# Side-chain edits in a minibinder against a bacterial NAD(P)H-dependent oxidoreductase

The target was a bacterial NAD(P)H-dependent oxidoreductase: MKTTVVAGNPKPGSRTLDAATLLATELTGSAPDHVVDVITLGPGLLGWGDDAVKAAVDTVAASDLVVFASPTFKATYTGILKLFLDQFATGDGLRDVTAVPLMLGAGPAHAMAPDLLLKPVLVELGATTPAPGLYLLDSTYTTDTRIADYAERWAPVLRSTLRTETR

The starting binder was: SPERDRELLDQLGEFKDRLRANAGDPAKVKAIFREMFEWFQANAGDMSSILKTVVYQTMLKRARKAGLLDDPDVKEWLKRVLETANQ

All structures and binding changes described here were computed rather than measured, and reflect how a structure prediction model judged each variant's interface.

1. The first design carried Q57K, in the binder's third helix, where Gln57 hydrogen-bonded to the backbone of target Tyr141 and Thr142. Assessed for binding, the variant was predicted to hold the target far less strongly than the starting design, which remained the current lead. The model could not place it on the target with confidence. A glutamine amide can both donate and accept hydrogen bonds, and lysine, a longer, charged donor, probably could not match this loop's backbone.

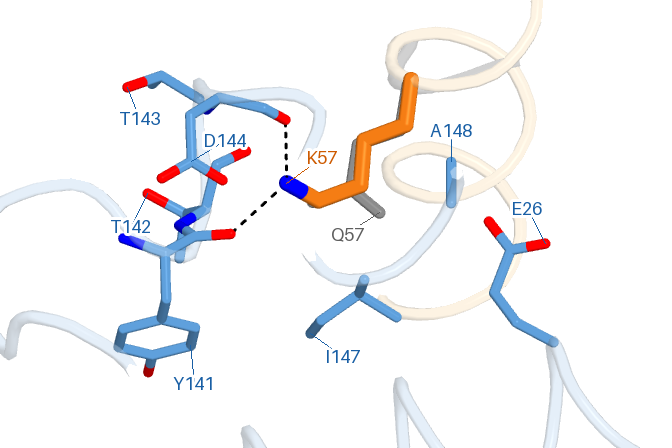
Q57K, with the old side chain in gray, the new one in orange and target residues, including Tyr141, Thr142 and Thr143, in blue. Here and below, any dashes link polar atoms that lie close in one sampled model; the text follows the consensus of the predictions, so the two can differ.

2. Y56W changed the neighboring binder residue, Tyr56, which rested against target Thr143. With this edit, the predicted affinity fell steeply, and tyrosine was kept. No reliable binding arrangement emerged, so there were no new contacts to interpret. The larger indole may have been unable to settle against the loop as the phenol ring had.

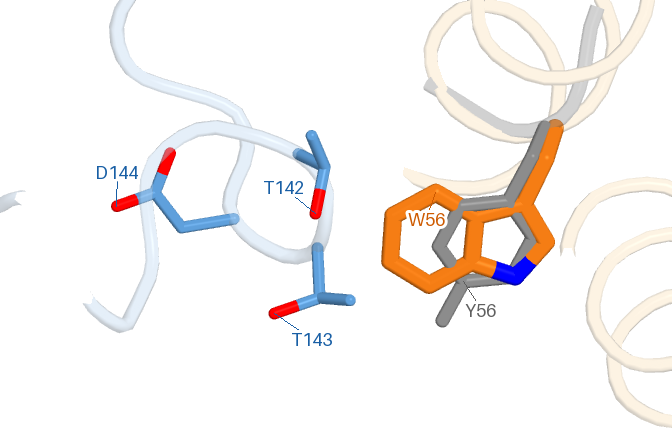
Y56W, laid onto the earlier design's pose, beside target Thr142, Thr143 and Asp144.

3. V54K replaced Val54 of the binder's third helix, which only grazed target Leu22, Thr25 and Glu26. The computed effect on binding was strongly negative, and the edit was dropped. The variant's position on the target was uncertain. Although target Glu26 offered an opposite charge, the cost of burying a lysine beside Leu22 plausibly outweighed any attraction.

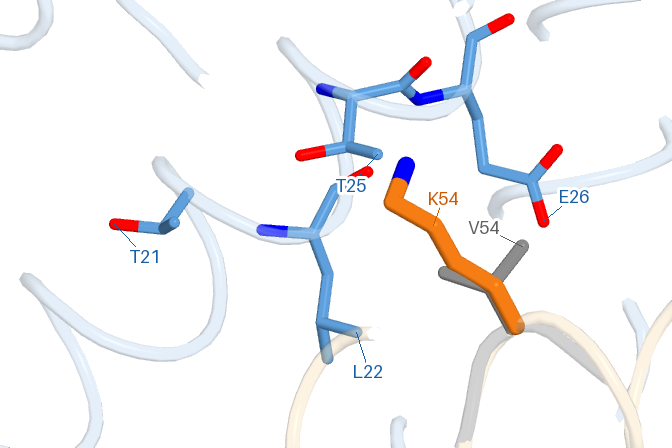
V54K, superimposed on the earlier design's pose, with target Thr21, Leu22, Thr25 and Glu26.

4. R6Q lay in the binder's first helix, where Arg6 had no lasting contact with the target. By the prediction, the edit left the binder holding the target far more tightly, and this design became the current lead. Gln6 hydrogen-bonded to the backbone of target Gly29 and to Ser30, against which it also packed. Elsewhere, binder Gln57 settled against target Thr142. The shorter, neutral amide probably suited this small, uncharged stretch of loop better than a long, charged arginine.

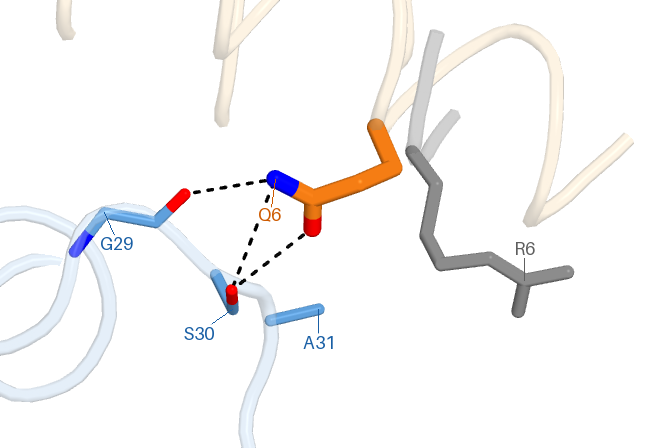
R6Q beside target Gly29, Ser30 and Ala31.

5. Q57T was made on the current lead, which now carried R6Q. Binder Gln57 still bonded to the backbone of target Tyr141 and Thr142 and lay against the latter. The edit left a much weaker binder in the model and was not kept. No trustworthy complex was obtained. Threonine can form hydrogen bonds but was probably too short to reach the loop; together with Q57K, this suggested that both the length and the amide of glutamine mattered.

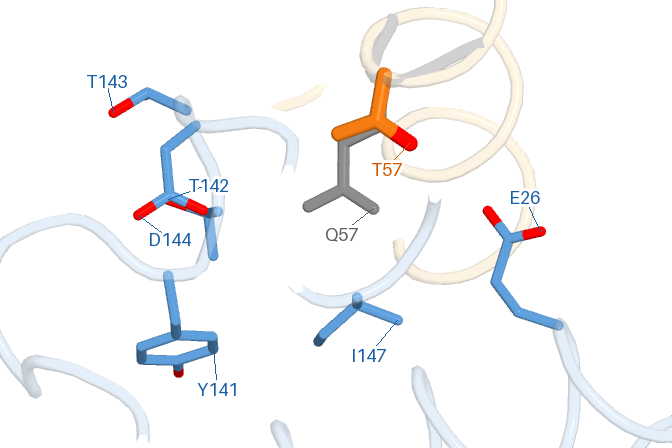
Q57T with target Glu26 and the loop from Tyr141 to Asp144.

6. L60F put an aromatic ring in place of Leu60, a third-helix binder residue that leaned on target Asp144 and Thr145. Following the edit, the target was predicted to be bound far worse than by the current lead, so leucine stayed. Phe60 still touched target Thr145 but no longer Asp144. The rigid, wholly nonpolar ring may have fitted poorly at this polar junction of loop and helix, although the small change in contacts hardly explained so large a loss.

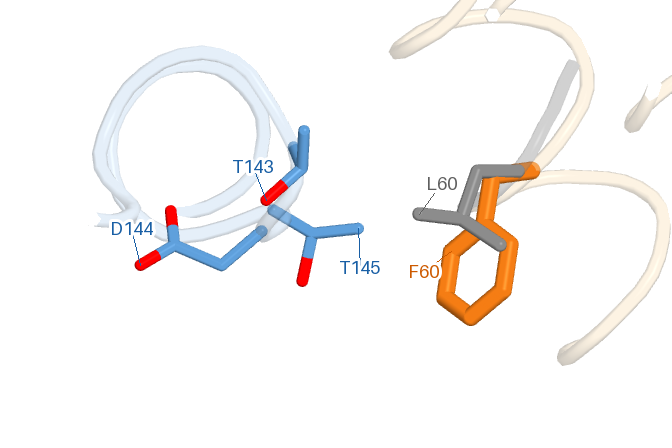
L60F beside target Thr143, Asp144 and Thr145.

7. V54L lengthened binder Val54, which in the current lead sat against target Glu26. When its binding was modelled, the variant bound far more strongly, and it became the current lead. Leu54 spread across target Leu22, Thr25 and Glu26. Its extra reach probably filled space that valine had left open against the target helix. The contrast with V54K suggested that added length helped here when the side chain remained nonpolar.

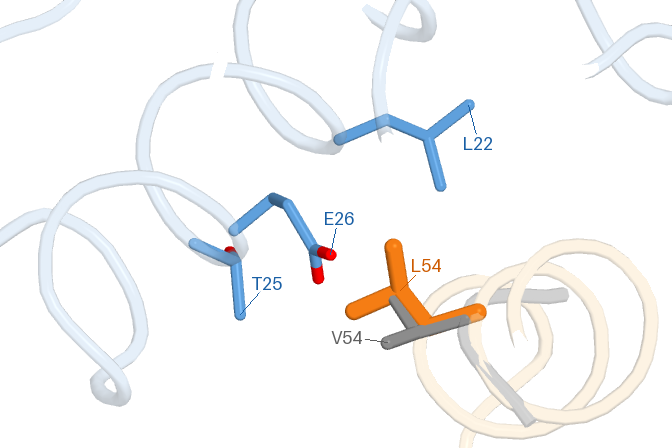
V54L with target Leu22, Thr25 and Glu26.

8. L12K was added to R6Q+V54L. Leu12, in the binder's first helix, had made no consistent target contact. With lysine there, the expected affinity rose, and the design took over as the current lead. Lys12 formed a salt bridge with target Glu26. Binder Arg20 also paired with target Glu152, while binder Leu9 and Lys61 gained packing against target Gly29 and Asp149, respectively. A positive charge at the edge of this acidic surface was the likely benefit, perhaps aided by those other adjustments.

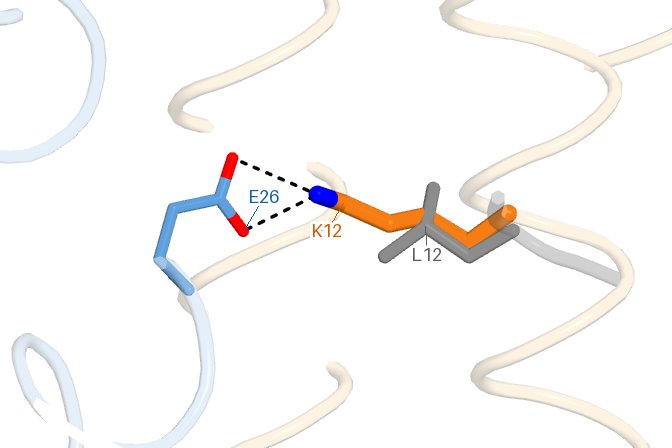
L12K beside target Glu26.

9. K16R, made on R6Q+L12K+V54L, altered binder Lys16, which lay one helical turn from Lys12 and also formed a salt bridge with target Glu26. The predicted effect on binding was about neutral, and the current lead stood. Arg16 only brushed target Glu26, while binder Leu82 came against target Thr143. Retention of the positive charge, with binder Lys12 close by, may have made the original bridge dispensable.

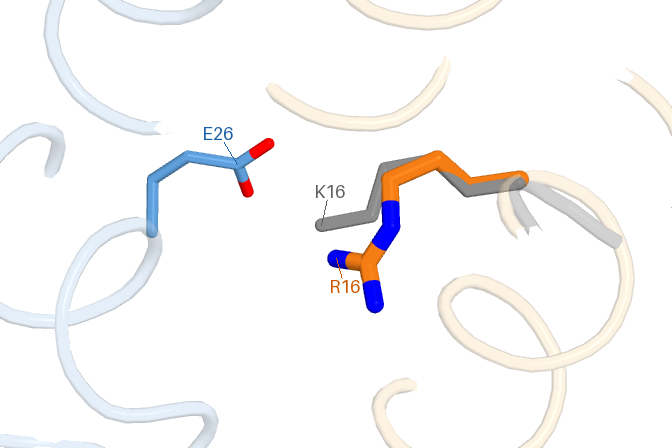
K16R with target Glu26.

10. L51A trimmed Leu51, a residue of the binder's third helix with no persistent target contact. In the model, the edit left the target bound about as tightly as before, and it was not carried forward. Ala51 likewise stayed clear of the target, although binder Leu9 lost its packing against target Gly29 and Ser30. Position 51 apparently contributed little to recognition, and those Leu9 contacts seemed expendable.

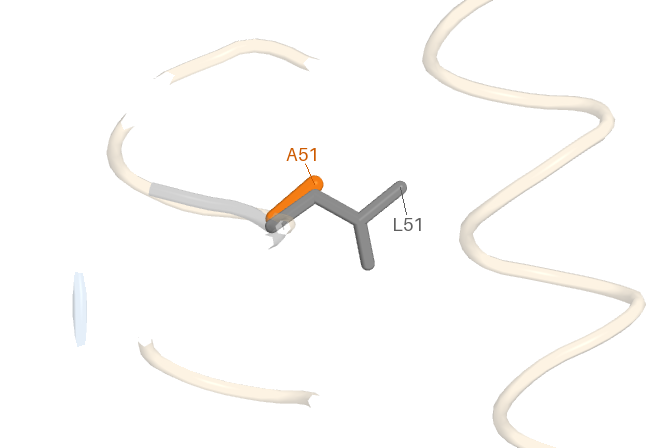
L51A, with no target residue near enough to be drawn.

11. T58Q extended Thr58 of the binder's third helix, which made only glancing contact with target Glu26. The edit gave a roughly equal binder by computation, leaving the current lead in place. Gln58 hydrogen-bonded to target Glu26, and binder Lys65 gained a salt bridge to target Glu152. However, binder Arg20 lost its bridge to that residue, and binder Leu9 and Lys61 no longer packed against target Gly29 and Asp149, respectively. The gains and losses may have cancelled.

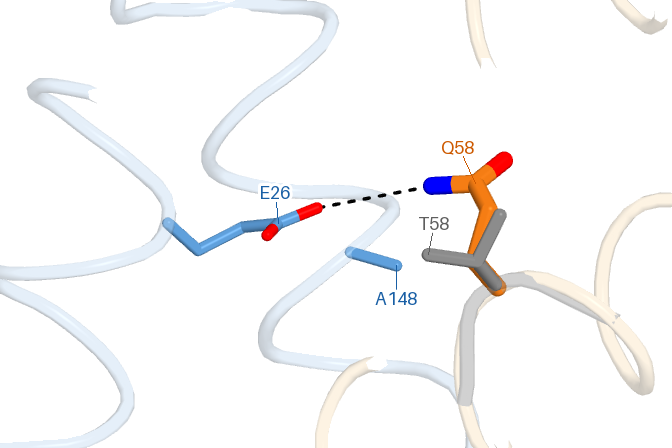
T58Q with target Glu26 and Ala148.

12. I50T placed a smaller, more polar residue at binder Ile50, which lay across Thr21, Leu22 and Thr25 of a target helix. After the edit, the target was predicted to be bound about as well as by the current lead, which kept its isoleucine. Thr50 retained contact with target Leu22 and Thr25 but not Thr21. Threonine branches at the same carbon as isoleucine and probably preserved enough of its shape against this partly polar surface.

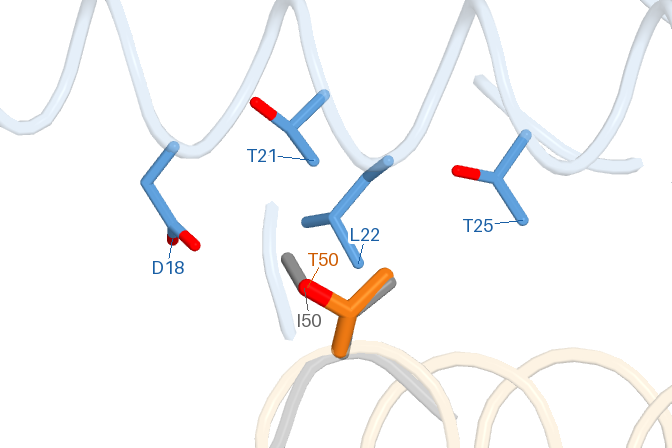
I50T beside target Asp18, Thr21, Leu22 and Thr25.

13. K61R changed Lys61 of the binder's third helix, which ran along target Thr145, Ala148 and Asp149 and formed salt bridges with Asp149 and Glu152. Assessed in the model, the variant bound about as strongly as the current lead and was not adopted. Arg61 kept that packing and the bridge to target Asp149, but lay against Glu152 without an ion pair. Either long, basic side chain seemed compatible with this acidic helix.

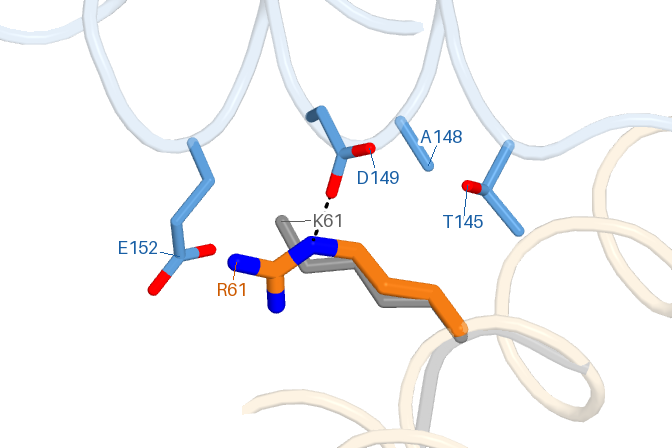
K61R with target Thr145, Ala148, Asp149 and Glu152.

14. K12H replaced binder Lys12, a salt-bridge partner of target Glu26. With histidine there, the computed affinity held roughly steady, and lysine was retained. The shorter, mostly uncharged His12 scarcely reached target Glu26, and binder Leu9 lost contact with target Gly29. This cautioned against crediting the earlier gain from L12K to the salt bridge alone. Exchanging leucine for a polar residue may itself have helped, but the contacts did not settle the matter.

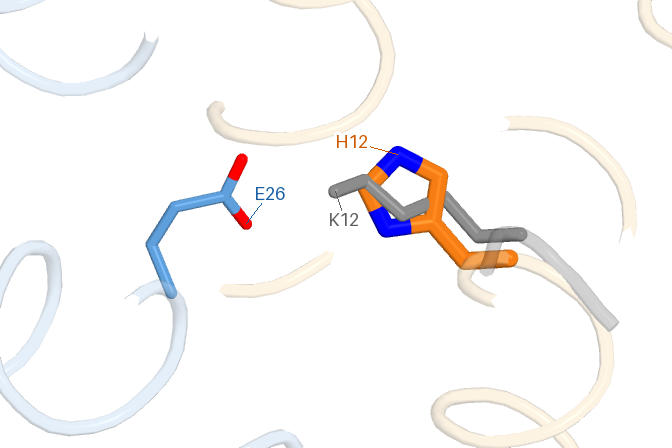
K12H beside target Glu26.

15. K61S removed the charge and most of the length with which binder Lys61 engaged target Thr145, Ala148, Asp149 and Glu152. The modelled effect on binding was essentially neutral, and the current lead was unchanged. Ser61 touched target Thr145 and hydrogen-bonded to Asp149. Binder Lys65 formed salt bridges with target Asp149 and Glu152, while binder Arg64 and Arg20 lost theirs and binder Gln6 ceased to pack against target Ser30. The binder's basic residues appeared able to stand in for one another.

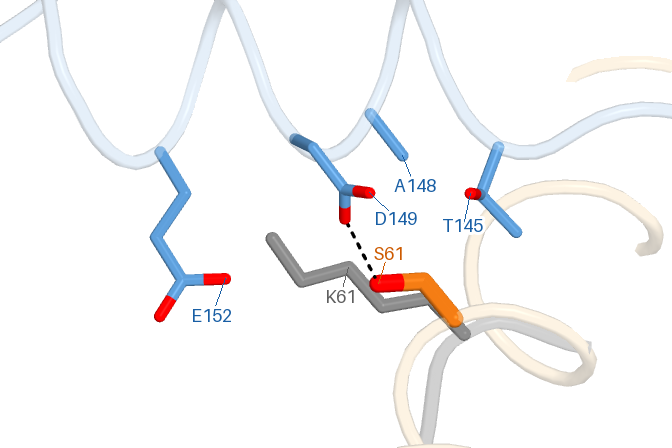
K61S beside target Thr145, Ala148, Asp149 and Glu152.

16. L60H introduced an imidazole where binder Leu60 met target Asp144 and Thr145. According to the prediction, the binder held the target about as tightly as the current lead did, and leucine remained. His60 preserved that packing and hydrogen-bonded to the backbone of target Thr143. Binder Leu82 also reached target Thr143, while binder Gln6 and Arg64 lost packing against target Ser30 and Thr145, respectively. Being smaller and more polar than phenylalanine, histidine probably suited this site better than that ring had.

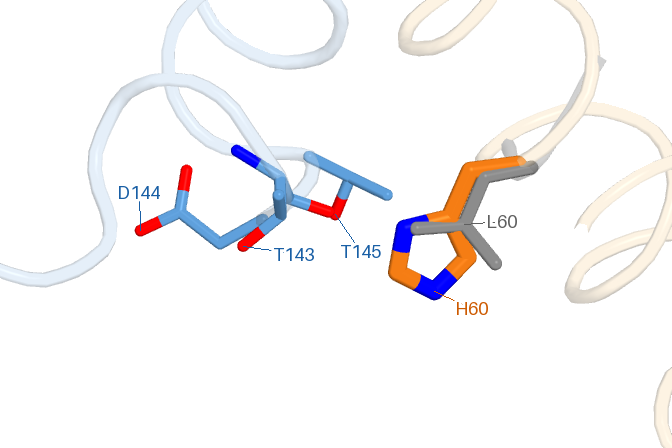
L60H with target Thr143, Asp144 and Thr145.

17. K61V substituted a short, nonpolar side chain for binder Lys61, which lay along target Thr145 and Ala148 and paired with Asp149 and Glu152. The edit left a binder predicted to be about as good as the current lead, and it was not kept. Val61 touched target Thr145 and Ala148, while binder Leu54 and Leu60 lost contact with target Glu26 and Asp144, respectively. With arginine, serine and valine all tolerated, neither charge nor length seemed essential at position 61.

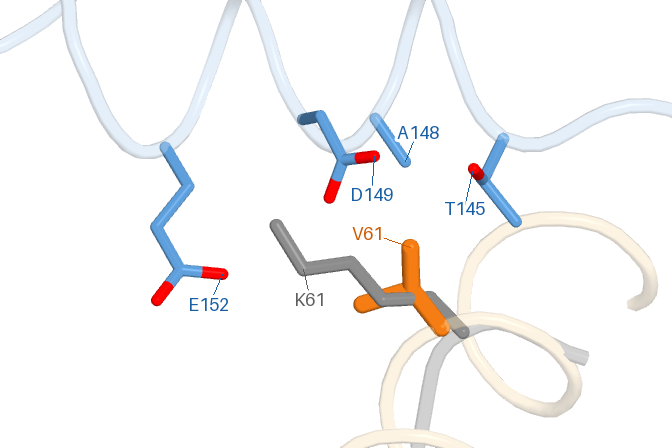
K61V with target Thr145, Ala148, Asp149 and Glu152.

The best design overall was R6Q+L12K+V54L, which had a confidently modelled interface and was predicted to bind far more strongly than the starting design.

Its sequence was: SPERDQELLDQKGEFKDRLRANAGDPAKVKAIFREMFEWFQANAGDMSSILKTLVYQTMLKRARKAGLLDDPDVKEWLKRVLETANQ

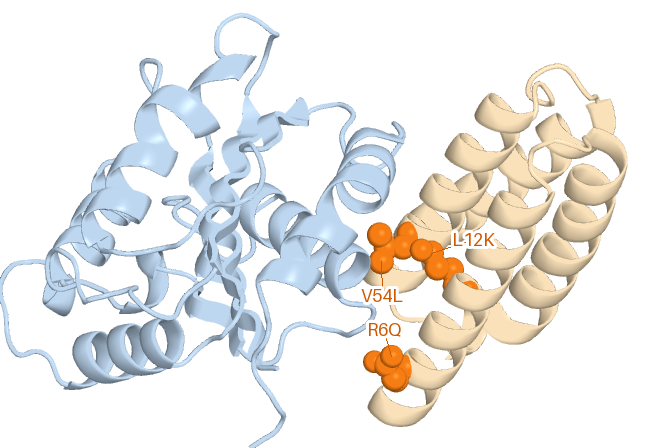
The whole final complex, with the target in pale blue, the binder in pale orange and the side chains that differ from the start as orange spheres.

Against this target, the predictions favored neutral amides facing the loops and close nonpolar packing between them. Binder Gln57 bonded to the backbone of target Tyr141 and Thr142, and binder Gln6 to that of target Gly29. At binder position 54, leucine best covered target Leu22, Thr25 and Glu26. Along target Thr143 to Thr145, the model preferred tyrosine at binder position 56 and leucine or histidine at 60.

Around these positions, the favored design offered basic residues to target Glu26, Asp149 and Glu152, but no individual salt bridge that was tested appeared indispensable. Binder position 12 did well with lysine or histidine, position 61 accepted varied chemistry, and the single edits at 16, 50, 51 and 58 made little predicted difference. The choices that the predictions disfavored in the binder were lysine or threonine at 57, lysine or the shorter valine at 54, arginine at 6, leucine at 12, and the bulkier rings of tryptophan at 56 and phenylalanine at 60.